# Designing a nanobody against Pseudomonas hibernation-promoting factor

The target is a ribosome hibernation-promoting factor of the HPF/YfiA family, from Pseudomonas.

Target sequence: MQIEVTGRKIELTDSIREKASIAFNKLNDHYSGMKASLIFEKEKFRFRALTEYTCDKGGVYIAEAYHEDLYHAIDLACDKLRNQLSSKRTTH

Starting nanobody, numbered sequentially along the chain: EVQLVESGGGLVQAGGSLRLFCAASGFTDTDALTAWLRQAPGKRREWVALILSGGSTRYADSVKDRFTISRDNAKNTVSLQMNSLKPEDTAIYFCARLDENDLMLWGQGTQVTVSS

Predicted structure:
Amino acid sequence: MQIEVTGRKIELTDSIREKASIAFNKLNDHYSGMKASLIFEKEKFRFRALTEYTCDKGGVYIAEAYHEDLYHAIDLACDKLRNQLSSKRTTH
Amino acid sequence: EVQLVESGGGLVQAGGSLRLFCAASGFTDTDALTAWLRQAPGKRREWVALILSGGSTRYADSVKDRFTISRDNAKNTVSLQMNSLKPEDTAIYFCARLDENDLMLWGQGTQVTVSS
Repeated sequence: MQIEVTGRKIELTDSIREKASIAFNKLNDHYSGMKASLIFEKEKFRFRALTEYTCDKGGVYIAEAYHEDLYHAIDLACDKLRNQLSSKRTTH
Repeated sequence: EVQLVESGGGLVQAGGSLRLFCAASGFTDTDALTAWLRQAPGKRREWVALILSGGSTRYADSVKDRFTISRDNAKNTVSLQMNSLKPEDTAIYFCARLDENDLMLWGQGTQVTVSS
């Protein structure tokens, strides 16, 4: 699975890259994916994590989340992806 | 009841323009993330444009500078202005939006056909 991580106006650290990799690989264990991406940025008083997940079976899933802590924002966004991946309403 | 309805699709010649509309009803958050995706015959569904909560936009490289996504919160609509259309843009275009439970809801799609 191809994983892309981008920081907008924030330095991408090894810790952030590892956090994203762990989260996306955990999704991949249950929902086989071709590509996953995280774009993160700071907005005034909180961080935004925008995630995209493309399944091998053709589904594309997108989620965003906000939190005062970037690592929590990443977790929340990936939780939203997992909920979409497991839901009948998000499958085609 | 929550619904998304796409409109504005049709047949257009290459180089032409179309404007798609996504009307939402039953949503409590008019600023929620909304996306346009498309699926061409025999291809996987791909995202095209995003408008994030707060109004920031993102575009796929294949449509950047040709397509513009915009939101009208008063009408609870999101639109996609498509300029300089190419035959490769032929697809069913879908509107998708996060609901209050952060699940992605889909419209039924609108056909866009670009003739050469």

All structures and binding effects here are predicted by computation, not measured in experiments.

## CDR2 and CDR3 on the target's strands

Problem. The first variant combines p.Leu50Tyr in CDR2 with p.Leu98Thr and p.Met104Leu in CDR3. Binder Leu50 and Met104 rest against target Ile62, while Leu98 grazes target Ile62 and Gln84. How does it compare with the start?

Solution. It is favored by the calculation and becomes the current lead. Tyr50 keeps the Ile62 contact, reaches target Leu50 and hydrogen-bonds to target Glu52. Leu104 touches target Tyr61, Ile62 and Gln84. Broader packing may help, though no change is tested alone.

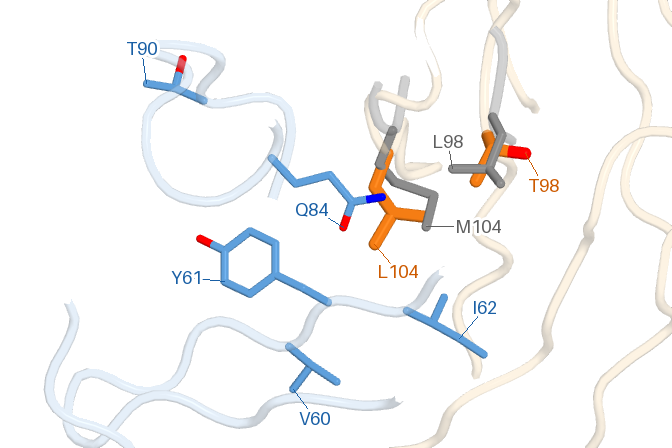
Changes p.Met104Leu and p.Leu98Thr near target Tyr61, Ile62 and Gln84, with old side chains gray, new ones orange and target residues blue. Each close-up shows one of several predicted models, with close polar atoms joined by dashes; the text follows the consensus of the predictions, so the two can differ.

Problem. What follows when p.Tyr50Leu and p.Leu104Gln replace those two neighbors of target Ile62?

Solution. The pair is predicted to destabilize the complex greatly. No reliable binding geometry emerges, so contacts cannot explain why, but a smaller residue and a polar one plausibly cover this hydrophobic patch poorly.

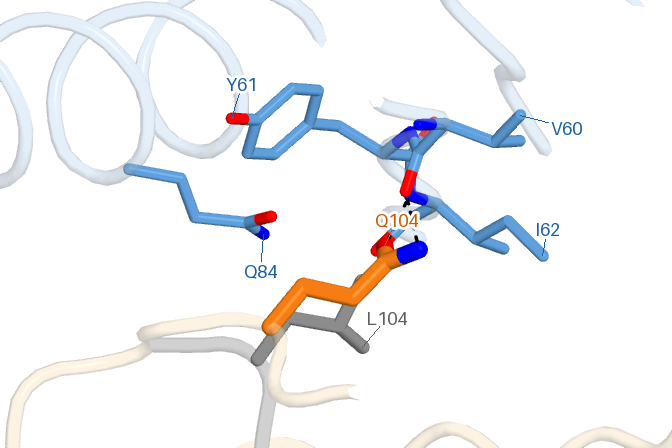
Change p.Leu104Gln beside target Val60, Tyr61, Ile62 and Gln84.

Problem. Binder Ser53 hydrogen-bonds to target Glu64 and Tyr66. Arg58 pairs with target Glu41 near Arg8 and Arg48, and Leu103 touches target Asn83, Gln84 and Arg89. How do p.Ser53Arg, p.Arg58Leu and p.Leu103Gln fare together?

Solution. The calculation favors them, and all carry forward. Arg53 lies against target Tyr66, Leu58 meets target Arg8, and Gln103 hydrogen-bonds to target Ser87. Relief of repulsion between arginines may contribute.

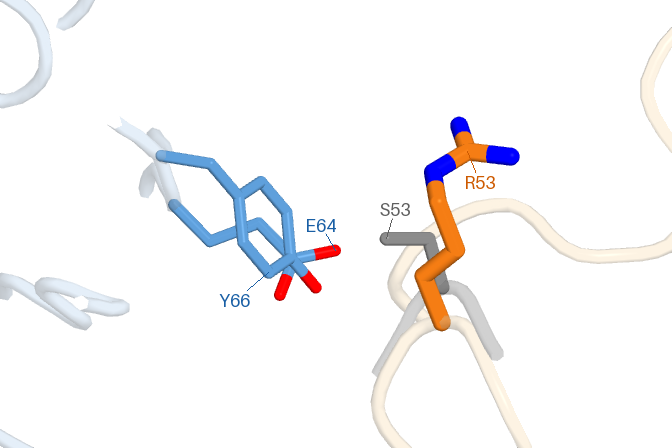
Change p.Ser53Arg beside target Glu64 and Tyr66.

## CDR2 between target Arg8 and Tyr66

Problem. Binder Leu58 leans on target Arg8. What does p.Leu58Tyr do?

Solution. Predicted stability is about unchanged, so leucine stays. Tyrosine adds contacts with target Ile39 and Leu50 and a hydrogen bond to target Glu41, yet these bring no clear gain.

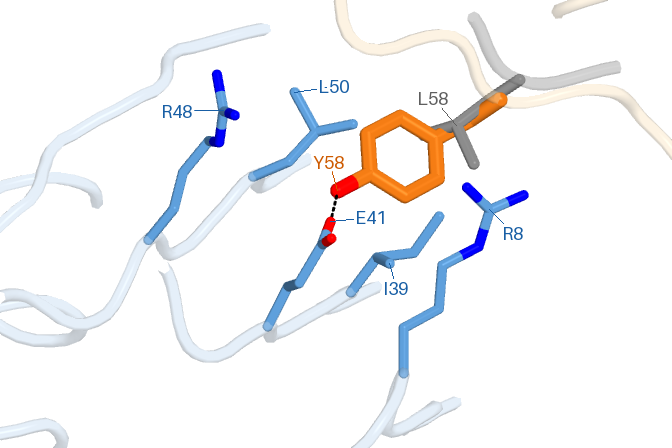
Change p.Leu58Tyr among target Arg8, Ile39, Glu41 and Leu50.

Problem. Binder Leu52 sits against target Arg48 and Leu50. What is the effect of p.Leu52Phe?

Solution. This change is predicted to stabilize the complex and joins the current lead. Phe52 has the same partners, but its flat ring may fit better over the leucine and the long arginine side chain.

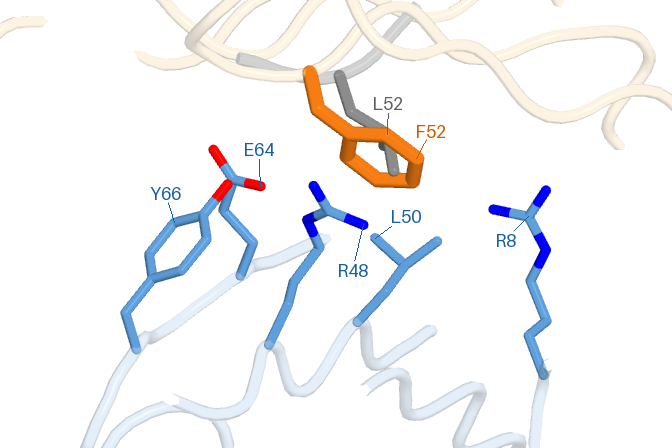
Change p.Leu52Phe near target Arg48, Leu50 and Glu64.

Problem. In the current lead, binder Arg53 only brushes target Glu64 and Tyr66, and Gly54 has no consistent partner. What about p.Arg53Ser with p.Gly54Ser?

Solution. Favored by the calculation, this variant becomes the current lead. Ser53 hydrogen-bonds to target Glu64, and Ser54 to target Glu43 and Tyr66. Binder Ser56 switches from target Arg48 to Glu43. Small hydroxyl groups seem to suit this acidic patch.

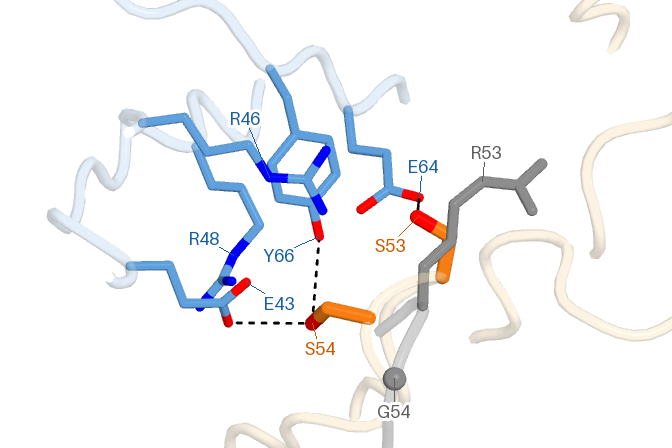
Changes p.Gly54Ser and p.Arg53Ser near target Glu43, Glu64 and Tyr66.

Problem. Binder Tyr50 covers target Leu50 and Ile62, Ser53 bonds to target Glu64, and binder Asp99 lacks a stable contact. How does a variant with p.Tyr50Arg, p.Ser53Arg and p.Asp99Thr compare?

Solution. It is disfavored by the calculation. Arg50 forms a salt bridge with target Glu52, Arg53 meets target Tyr66, and Thr99 stays unengaged. The new charge pair may not repay the lost aromatic packing and serine hydrogen bonds.

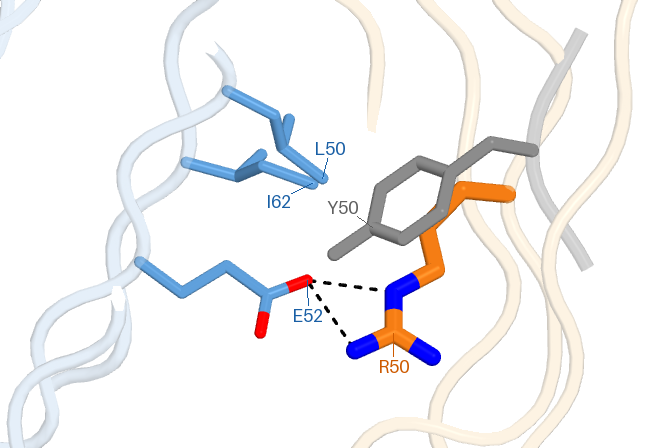
Change p.Tyr50Arg beside target Leu50, Glu52 and Ile62.

Problem. Binder Phe52 now touches target Arg48, Leu50 and Glu64, while Leu58 touches target Arg8 and Ile39. What comes of p.Phe52Leu plus p.Leu58Tyr?

Solution. A large destabilization is predicted. Leu52 keeps the same partners and Tyr58 hydrogen-bonds to target Glu41 and Arg48, but binder Ser54 and Ser56 lose target Glu43. Since p.Leu58Tyr alone is roughly neutral in an earlier lead, losing Phe52 is the likelier cause.

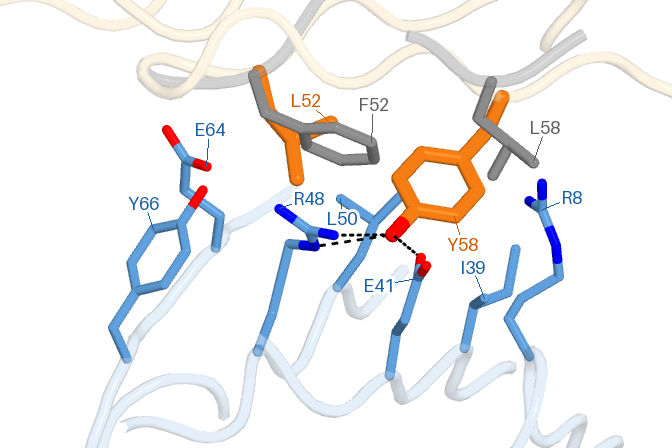
Changes p.Leu58Tyr and p.Phe52Leu among target Arg8, Glu41, Arg48 and Leu50.

## CDR3, the target helix and the neighboring strands

Problem. Binder Asp102 forms a salt bridge with target Lys80 and a backbone hydrogen bond to target Gln84. Leu58 still contacts target Arg8 and Ile39. How do p.Leu58Arg and p.Asp102Gln fare?

Solution. The calculation strongly disfavors them and gives no dependable structure to inspect. Removing a negative charge near Lys80 and restoring a positive one near Arg8 could both be costly.

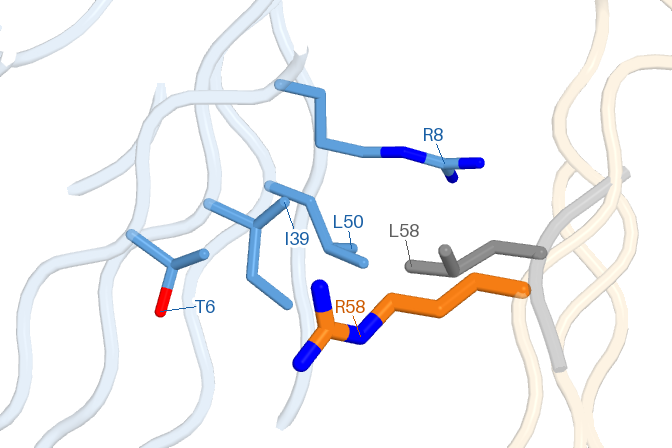
Change p.Leu58Arg near target Arg8, Ile39 and Leu50.

Problem. Binder Thr57 scarcely reaches target Arg8, and binder Leu105 has no lasting contact. What do p.Thr57Tyr and p.Leu105Phe do?

Solution. Together they are predicted to stabilize the complex, and both enter the current lead. Tyr57 has no persistent partner and Phe105 only grazes target Arg89, so the contacts leave the gain unexplained.

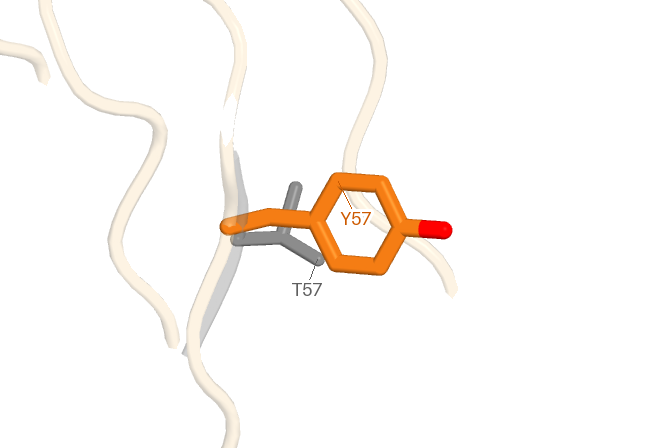
Change p.Thr57Tyr, with no target residue close enough to draw.

## Around target Ile62 and Glu64

Problem. Binder Phe52 lies over target Arg48, Leu50 and Glu64, and Ser56 hydrogen-bonds to target Glu43. What happens with p.Phe52Asn and p.Ser56Val?

Solution. This variant is heavily disfavored by the calculation. Asn52 hydrogen-bonds to target Glu64 and Tyr66, and Val56 touches target Arg48. However, binder Ser53 and Ser54 lose their bonds to the target glutamates. Both packing and the serine network probably suffer.

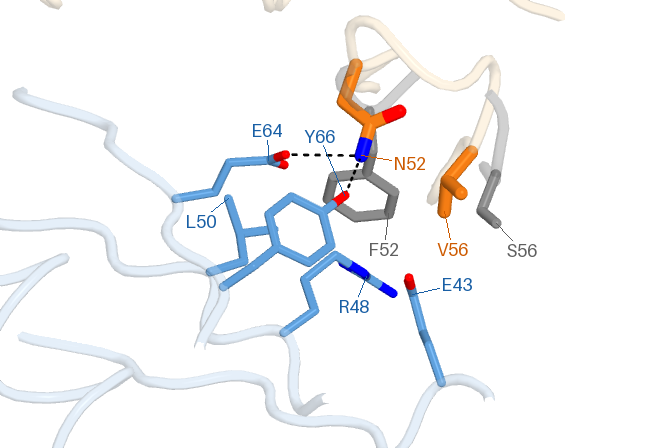
Changes p.Phe52Asn and p.Ser56Val near target Glu43, Arg48, Glu64 and Tyr66.

Problem. Binder Leu104 nestles against target Tyr61 and Ile62, while Phe105 skims target Arg89. How does p.Leu104Pro with p.Phe105Val compare?

Solution. The pair is predicted to destabilize the complex severely. Pro104 touches target Tyr61 and Gln84 but loses Ile62, and Val105 finds no regular partner. Proline may cover less surface and constrain the loop, although its effect is not isolated.

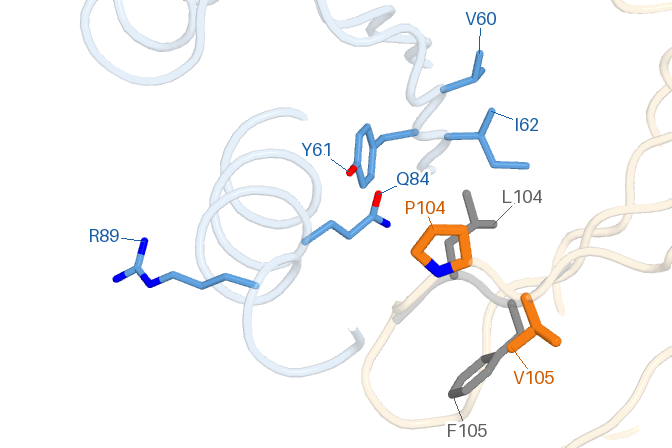
Changes p.Leu104Pro and p.Phe105Val near target Tyr61, Ile62, Gln84 and Arg89.

Problem. Changes p.Phe52Asn and p.Phe105Tyr alter the ring over target Arg48 and Leu50 and the ring near target Arg89. What results?

Solution. The calculation disfavors the variant by a wide margin. Asn52 again bonds to target Glu64 and Tyr66 as binder Ser53 lets go of Glu64, and Tyr105 makes no sustained contact. The recurring pattern suggests that asparagine is a poor substitute for Phe52.

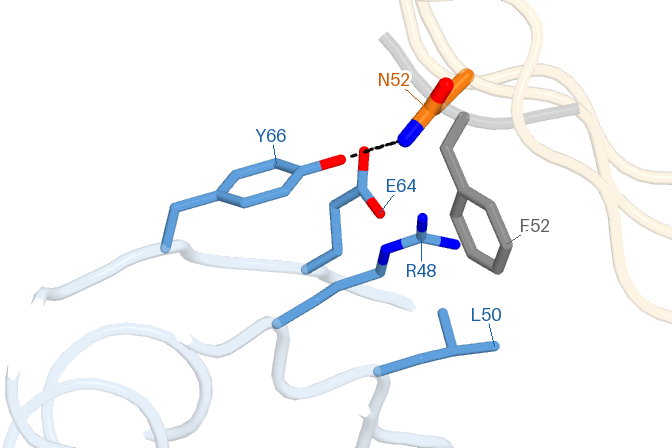
Change p.Phe52Asn among target Arg48, Leu50, Glu64 and Tyr66.

Problem. Binder Tyr50 engages target Leu50, Glu52 and Ile62; Leu58 meets target Arg8 and Ile39; Leu104 meets target Tyr61 and Ile62. What if p.Tyr50Leu, p.Leu58Arg and p.Leu104Met restore the starting residues?

Solution. The complex is predicted to be much less stable. Binder Leu50 retains only target Leu50, Arg58 brings like charge beside target Arg8, and Met104 adds target Val60. Lost tyrosine contacts and renewed repulsion are plausible causes.

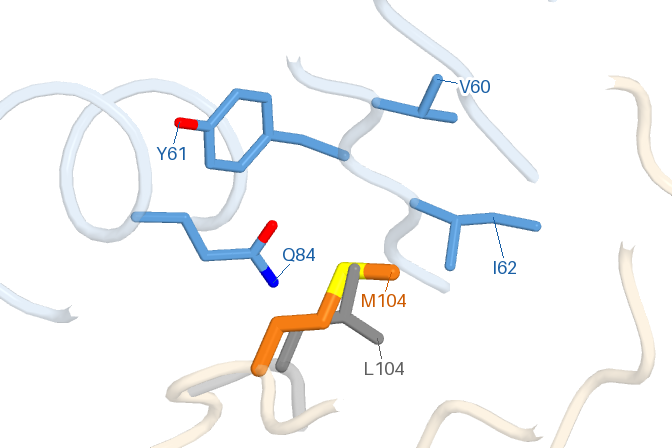
Change p.Leu104Met beside target Val60, Tyr61 and Ile62.

## Around target Arg48 and Arg8

Problem. Binder Phe52 spans target Arg48, Leu50 and Glu64. What does p.Phe52Leu do alone?

Solution. It is strongly disfavored by the calculation. Leucine touches the same residues, but binder Ser54 loses its hydrogen bonds to target Glu43 and Tyr66. The ring may both fill space and position the neighboring loop.

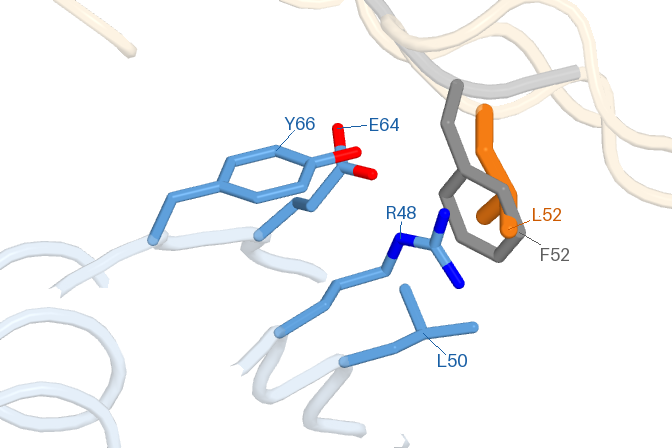
Change p.Phe52Leu among target Arg48, Leu50, Glu64 and Tyr66.

Problem. Binder Leu58 rests on target Arg8 and Ile39. How does p.Leu58Asp fare?

Solution. It is predicted to destabilize the complex. Asp58 gains a salt bridge with target Arg8 but gives up leucine's packing, which appears to be worth more here.

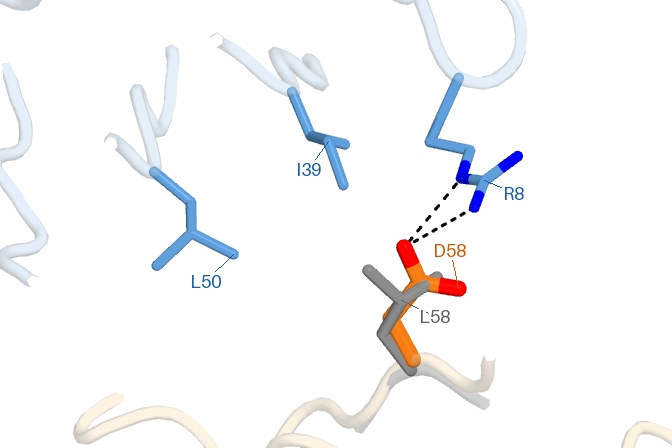
Change p.Leu58Asp near target Arg8, Ile39 and Leu50.

## The whole interface

The best design is strongly favored over the start by the calculation. It carries p.Leu50Tyr, p.Leu52Phe, p.Gly54Ser, p.Thr57Tyr, p.Arg58Leu, p.Leu98Thr, p.Leu103Gln, p.Met104Leu and p.Leu105Phe.

Final sequence: EVQLVESGGGLVQAGGSLRLFCAASGFTDTDALTAWLRQAPGKRREWVAYIFSSGSYLYADSVKDRFTISRDNAKNTVSLQMNSLKPEDTAIYFCARTDENDQLFWGQGTQVTVSS

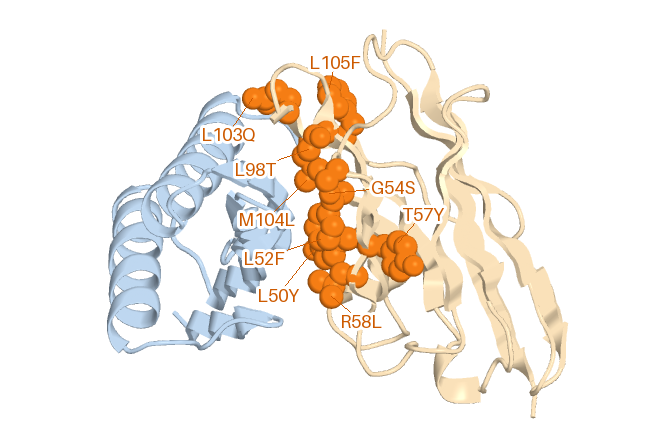
The final complex, with the target pale blue, the binder pale orange and side chains that differ from the start as orange spheres.

The predictions favor a binder that covers the target's strands with aromatic and nonpolar side chains. The clearest preference is for Phe52 over target Arg48 and Leu50. Binder position 58 suits uncharged leucine or tyrosine beside target Arg8. Combined changes also support Tyr50 and Leu104 around target Ile62.

The favored models add polar contacts around this core. Binder Ser53, Ser54 and Ser56 face target Glu43, Glu64 and Tyr66, while binder Asp102 and Gln103 reach Lys80 and Ser87 on the target helix.

The predictions argue against leucine at binder position 52 and aspartate at 58. Less directly, they disfavor asparagine at 52, arginine at 58, leucine or arginine at 50, and glutamine or proline at 104. Across the core, they tend to reward keeping close packing over trading it for a new hydrogen bond or salt bridge.